# A minibinder for a RICIN domain-containing protein

The binder covered a surface of short strands and loops on a RICIN domain-containing protein from Streptomyces longwoodensis. That surface included an exposed strand edge, a patch of aliphatic and aromatic side chains, and polar loops around them. The binder, 88 residues long, met it with one strand and three helices.

Target sequence: MHKWNDGTVQLKNANTNRCMFDSNDQGFTTRPCDSSANQSWYVHRWADNTLELKNQATTRCIDDSNLGFRTLGCNAGQFQSWF

Starting binder sequence: QEYQIEFNFKVPGLSDLQVFSLIELMIQAFGLPGSEEVRKEYEERFKKRIESYRKKGSPEMKKSLDELEASAKKDAEELRNALLEVLQ

Predicted complex (target, then binder):
């Protein structure tokens, strides 16, 4: 059996009880965990088996490059591909 | 949200995002089978980033970073498996 939708995940630091959060007005940060779209991430798998994490509210992707760890417009580049 | 994925690290002096960034590099370093060249690249980035924090960190931060580094492979594998379960 399989799922047809990419599931949404919440990414929680159990030590701090805060969740990864992205928004247009508050930026990429953490907040107390809630059910908002700002703390909901779609998980997509690319053909090379790397994963993309795309924010449900902002539609931006987690990006890690020498310019920082942040969210950017999704570009399928190596800095937004996980695994 | 359909799923919650947890990590459990505390590093004095680092923000939650900085901790996530270290875990992200370890997840990529222990990524899917067959990615040895990619794995080594992300291991190198992880070591550089953790060392940059360690160089200027308090004794407490250095200890926490040592503990994170010591458990990182196992914790990254657990988080990777949780993410892969979402895709099933």
């Amino acid at each position: 059996m399989h799922k047809w939708n990419d599931g949404t995940v919440q990414l929680k630091n159990a030590n701090t009880n805060r969740c990864m959060f992205d928004s247009n007005d508050q930026g990429f940060t953490t907040r107390p965990c809630d059910s908002s779209a700002n703390q909901s991430w779609y998980v997509h798998r690319w053909a090379d088996n790397t994963l993309e994490l795309k924010n449900q509210a902002t539609t931006r992707c987690i990006d890690d490059s020498n310019l920082g760890f942040r969210t950017l417009g999704c570009n399928a580049g190596q800095f937004q591909s996980w695994f | 949200q359909e799923y919650q994925i947890e990590f459990n690290f505390k590093v004095p002096g680092l923000s939650d995002l900085q901790v996530f960034s270290l875990i992200e590099l370890m997840i990529q370093a222990f990524g899917l089978p067959g990615s040895e060249e990619v794995r080594k690249e992300y291991e190198e980035r992880f070591k550089k980033r953790i060392e940059s924090y360690r160089k200027k960190g308090s004794p407490e931060m250095k200890k926490s970073l040592d503990e994170l580094e010591a458990s990182a492979k196992k914790d990254a594998e657990e988080l990777r498996n949780a993410l892969l379960e979402v895709l099933q």

In the starting model, binder residues 3 to 7 paired with the target strand around Q10 and K12. Helix 1 lay across target M20, F28 and F69, helix 2 approached target D64, and helix 3 reached target V9, L51 and F83.

All structures and effects described here came from computation, and none was measured in an experiment. Each variant was made from the running best, initially the starting design, and compared with it. Mutations always refer to the binder.

## The surface around target D64 and the paired strand

R49Y, in helix 2, weakened predicted binding. The arginine had formed a salt bridge with target D64, whereas the tyrosine found no lasting partner. Binder S21 picked up a hydrogen bond to D64, but a neutral hydroxyl was probably a poor substitute for a positive charge beside this carboxylate. The starting design remained the running best.

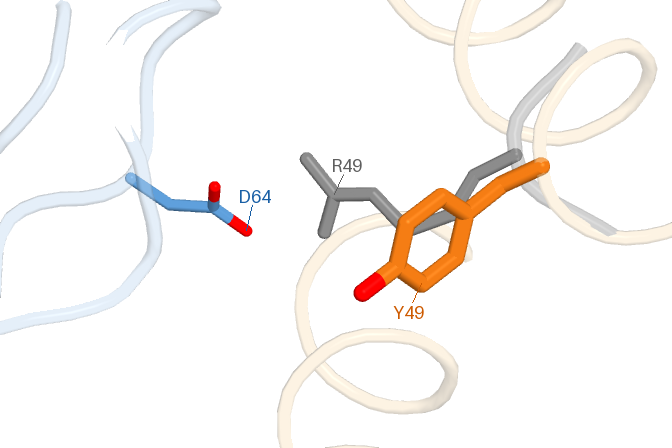
R49Y is shown beside target D64, with the old side chain in gray, the new one in orange and target residues in blue. Dashes in these pictures mark polar contacts in a single prediction; the text goes by what most predictions agree on, which may be fewer bonds.

The pair E2Y and F7W left predicted binding about the same. In the binder's opening loop, Y2 touched target K3, T8 and Q10 and hydrogen-bonded to Q10, while the backbone bond to target T8 passed from position 2 to binder Q1. In the strand, W7 kept the backbone pairing with target K12 and A14 and also rested against K12 and N13. Binder Q1 lost several contacts, which may have offset these gains. Neither mutation was kept.

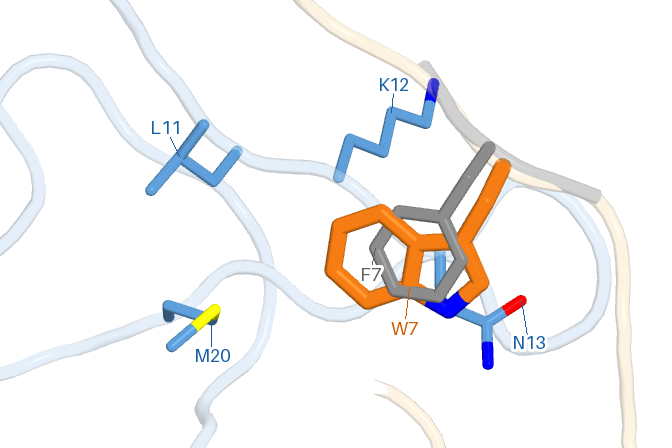
F7W is shown with target L11, K12, N13 and M20.

With E2K and E24M together, predicted binding was stronger. E24, in helix 1, had held its negative charge close to that of target D64. Methionine removed that pairing and settled among target M20, I62, F69, W82 and F83, a hydrophobic group well suited to a flexible, nonpolar side chain. K2 gave up the backbone bond to target T8, but touched V9 and hydrogen-bonded to S40. The change at position 24 offered the more obvious explanation, although neither mutation was tested alone. Both were carried into the new running best.

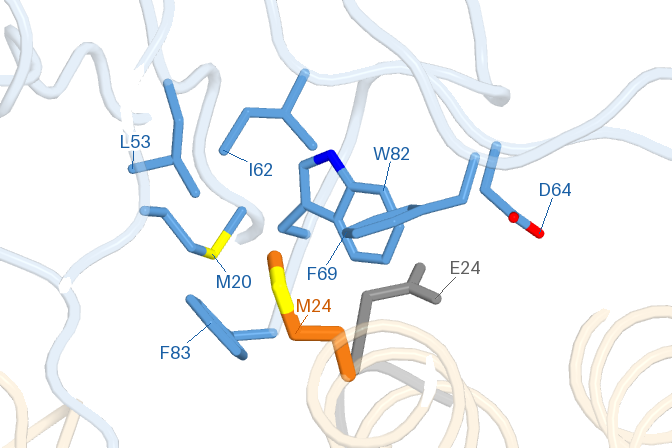
E24M is shown with target M20, L53, I62, D64, F69, W82 and F83.

Combining L25H and R45Y gave weaker predicted binding. In helix 1, H25 added a hydrogen bond to target D64 and a contact with W82. In helix 2, however, binder R45 had made both a salt bridge to D64 and a hydrogen bond to its backbone, and tyrosine merely lay against target S65 and N66. Losing the arginine plausibly cost more than the histidine supplied, though the variant did not separate their effects. Both were discarded.

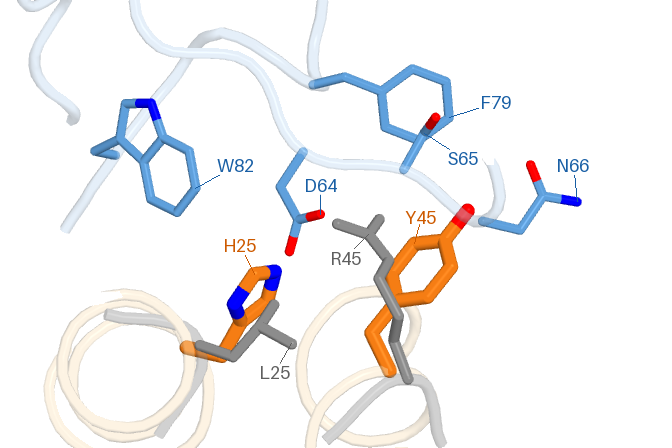
R45Y and L25H are shown with target D64, S65, N66, F79 and W82.

Predicted binding was weaker with I5R, in the middle of the binder strand. Arginine preserved the backbone pairing with target Q10 and K12 but lost the isoleucine's side-chain contacts with V9 and L11. This suggested that the pairing alone was not enough, and that these nonpolar target residues were better covered by a nonpolar partner than by a charged one. I5 was retained.

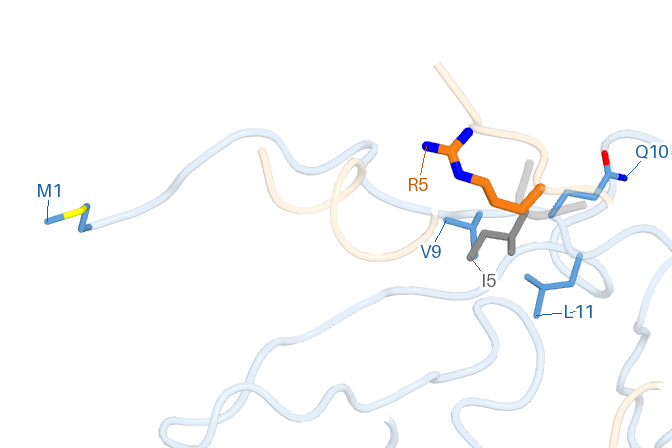
I5R is shown with target M1, V9, Q10 and L11.

## The helices and the target's aromatic residues

R80S, in helix 3, made no appreciable difference to predicted binding. The arginine had leaned on target F83 and hydrogen-bonded to its backbone, while serine made no consistent contact with the target. Binder L17 gained a contact with target M20 elsewhere. The interactions of R80 therefore seemed dispensable, a reminder that a hydrogen bond in a model need not contribute much. The running best was unchanged.

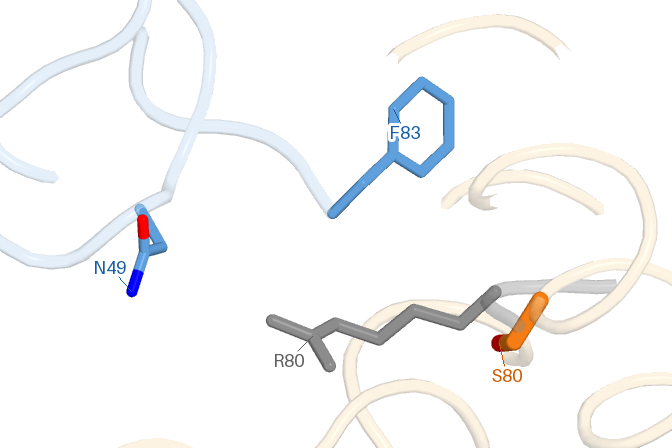
R80S is shown with target N49 and F83.

The variant carrying L17F and R45L was predicted to bind more weakly. In helix 1, F17 kept the leucine's contacts with target F28, T29 and F69 and reached M20 as well, although binder M24 lost touch with M20 and binder D16 lost its hydrogen bond to target T30. L45 sat against target S65 and N66 but could not replace the arginine's polar bonds to D64. Either the missing charge or crowding by the new ring could have been responsible, and neither mutation was adopted.

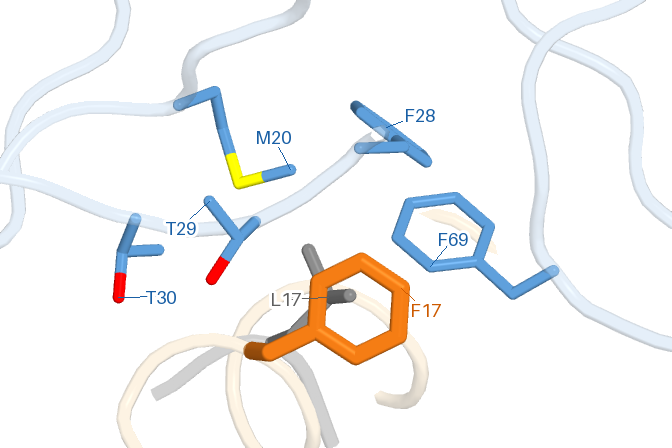
L17F is shown with target M20, F28, T29, T30 and F69.

R45T paired with Q88W also weakened predicted binding. At the binder's C terminus, glutamine had only grazed target R45, whereas tryptophan lay against target W4, R45 and N49. The short threonine in helix 2 made no steady contact, so the bonds to target D64 from this position disappeared again, as did the hydrogen bond from binder Q28 to the backbone of target F83. The added aromatic surface apparently did not make up for these losses, and the pair was set aside.

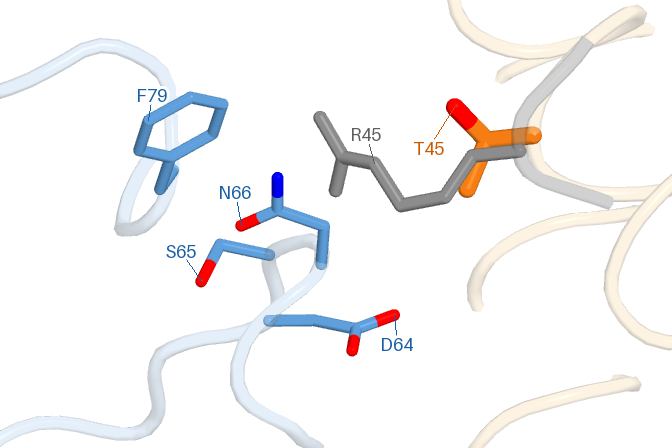
R45T is shown with target D64, S65, N66 and F79.

R45P, made on its own, led to weaker predicted binding. Proline lost the arginine's bonds to target D64 and its contacts with S65 and F79, and binder M24 drew away from target M20, I62 and F83. Because proline can also distort a helix, this was not a clean test of charge. Still, tyrosine, leucine, threonine and proline at position 45 had all lost the salt bridge, and all appeared in variants with weaker predicted binding. The arginine stayed.

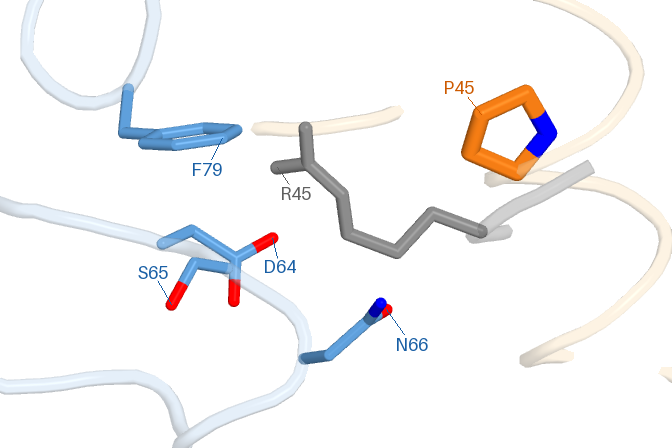
R45P is shown with target D64, S65, N66 and F79.

Shortening a helix 1 side chain by one methylene group, Q28N, strengthened predicted binding. Both amides hydrogen-bonded to the backbone of target S81 and F83 and touched W82, so the contacts at this position did not explain the gain. In helix 2, binder Y42 acquired a hydrogen bond to the backbone of target S81, and binder R49 one to the backbone of S65. The shorter amide may have let the helices seat more favorably. This variant became the running best.

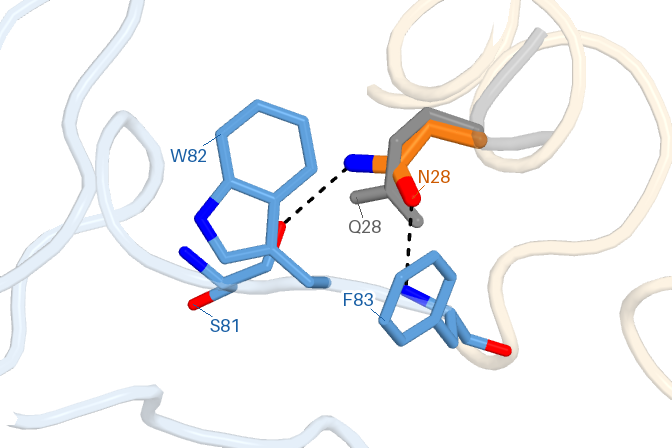
Q28N is shown with target S81, W82 and F83.

## The hydrophobic center and the rim

Predicted binding became weaker with L87A, near the end of helix 3. Leucine had touched target W4, while alanine touched V43 instead. The binder also shifted, and its M24 lost contact with target M20 and I62. A larger aliphatic side chain at this edge may have helped hold the rest of the interface in place. L87 was kept.

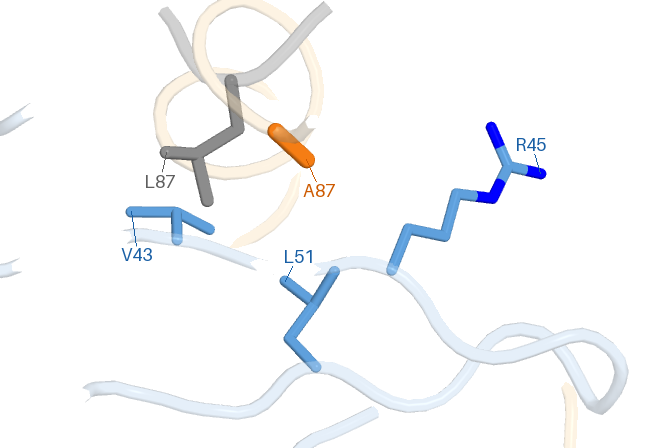
L87A is shown with target V43, R45 and L51, with the old binder laid onto the new pose.

F20L, in helix 1, yielded weaker predicted binding. The phenylalanine ring had been surrounded by target L11, K12, N13, M20, T30 and F69, of which leucine reached only M20 and F69. Binder F7 gained contacts with target K12 and N13, but the smaller side chain probably left the site underfilled. Hydrophobicity alone did not appear sufficient here, and F20 remained.

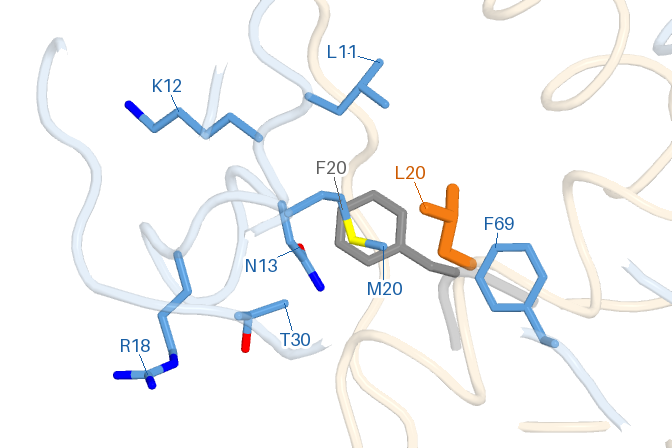
F20L is shown with target L11, K12, N13, R18, M20, T30 and F69.

With N28L, predicted binding was much weaker. Leucine lay against target W82 and F83, but its side chain could not form the hydrogen bonds to the backbone of S81 and F83 that both asparagine and glutamine had made. Farther away, binder N8 and F9 lost hydrogen bonds to target N15 and N13. Despite its aromatic neighbors, position 28 seemed to need a polar group to satisfy the exposed target backbone. The asparagine was retained.

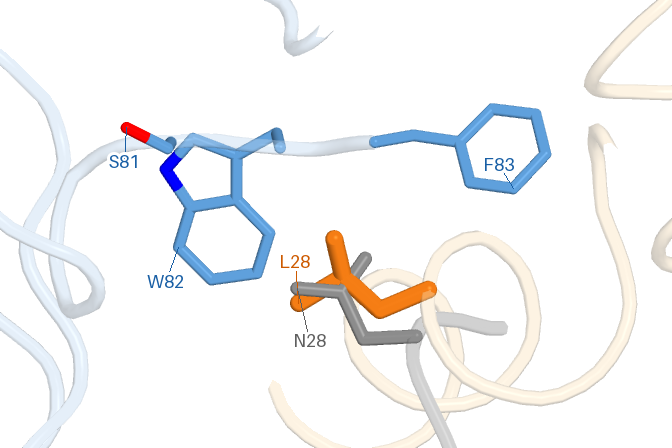
N28L is shown with target S81, W82 and F83.

P33N, in the loop after helix 1, weakened predicted binding. Proline had only brushed target D48 and F83, and asparagine made similarly faint contact with those residues and N49. These contacts offered no clear explanation. Proline may have stiffened the loop, since its replacement came with distant changes, including the loss of binder N8's interactions with target A14 and N15. The mutation was not carried forward.

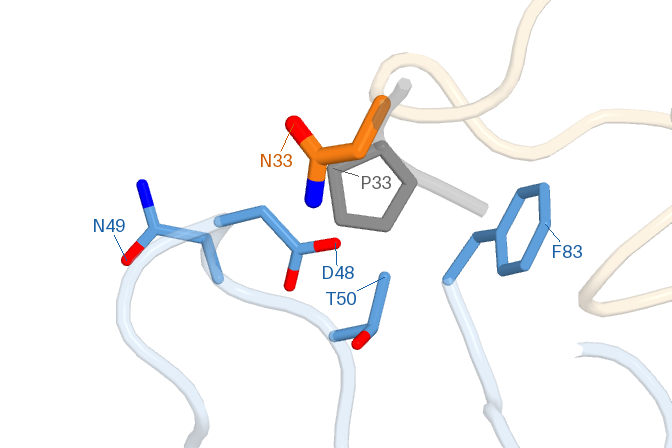
P33N is shown with target D48, N49, T50 and F83.

I5S left predicted binding much weaker. Serine made only glancing contact with target M1 and K12, losing both the isoleucine's fit against V9 and L11 and its backbone pairing with Q10 and K12. Binder Y3 also lost its pairing with target T8, and binder E6 its salt bridge to K12. Arginine at this position had at least preserved the pairing, so a small polar residue appeared to unsettle the strand itself. The running best kept I5.

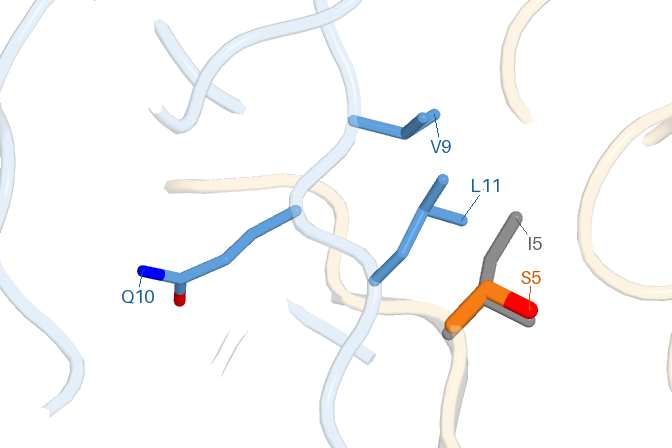
I5S is shown with target V9, Q10 and L11.

Together, L25Y and L87Y produced much weaker predicted binding. Y25 stayed against target D64 and added a hydrogen bond to it. Y87 left target W4 for V9 and V43 and hydrogen-bonded to the backbone of G7. Meanwhile, binder M24 lost contact with target M20 and I62, and binder N8 lost its bond to N15. The bulky rings may have displaced the binder, though the effect could not be assigned to either one. Both leucines stayed.

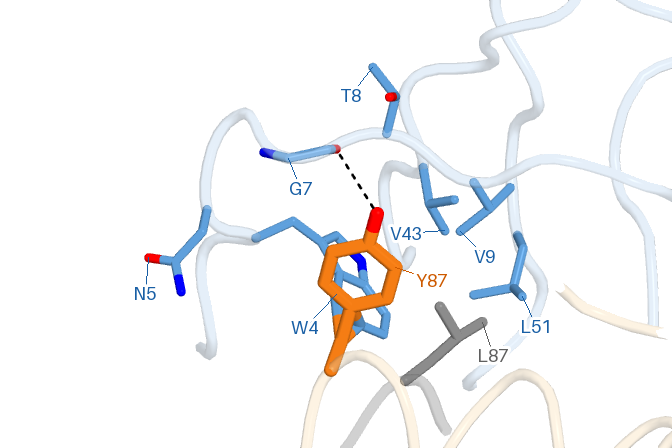
L87Y is shown with target W4, N5, G7, T8, V9, V43 and L51.

## The complex as a whole

The best design overall carried E2K, E24M and Q28N. Its predicted binding was much stronger than that of the starting design, and its interface was modelled with confidence.

Final binder sequence: QKYQIEFNFKVPGLSDLQVFSLIMLMINAFGLPGSEEVRKEYEERFKKRIESYRKKGSPEMKKSLDELEASAKKDAEELRNALLEVLQ

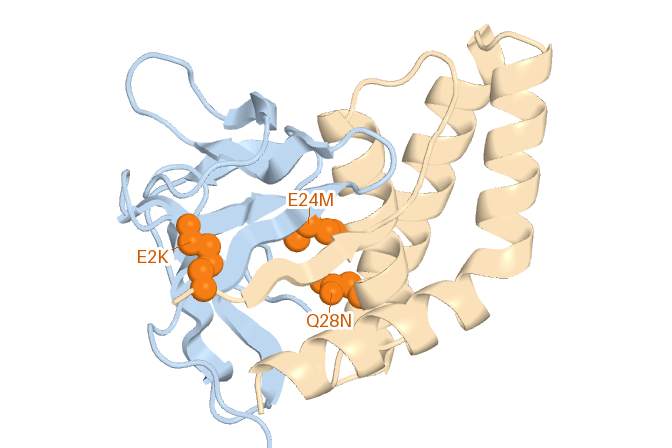
The final complex is shown with the target in pale blue, the binder in pale orange and the side chains that differ from the start as orange spheres.

## What the target surface favored

The predictions favored a binder strand paired with the target from T8 to A14, with a branched, nonpolar side chain such as isoleucine at position 5 to cover target V9 and L11. In helix 1, they favored phenylalanine at position 20 over the smaller leucine. Methionine at position 24 fitted among target M20, I62, F69, W82 and F83 without putting a negative charge beside D64, although its benefit was seen only together with K2.

Around this hydrophobic center, the predictions favored specific polar partners: a short amide at binder position 28 for the backbone of target S81 and F83, and arginines at binder positions 45 and 49 for target D64. Binder D16, bonded to target N13, T16, R18 and T30, was part of the same polar border but was never varied. At the rim, proline at position 33 and leucine at position 87 were preferred to the replacements tried, whereas position 80 tolerated serine.

The changes to avoid, according to these predictions, were a charged or small polar residue at position 5, a smaller side chain at 20, a nonpolar one at 28, and the removal of either arginine facing target D64. Larger aromatic side chains often added local contacts, but no variant that introduced one had stronger predicted binding.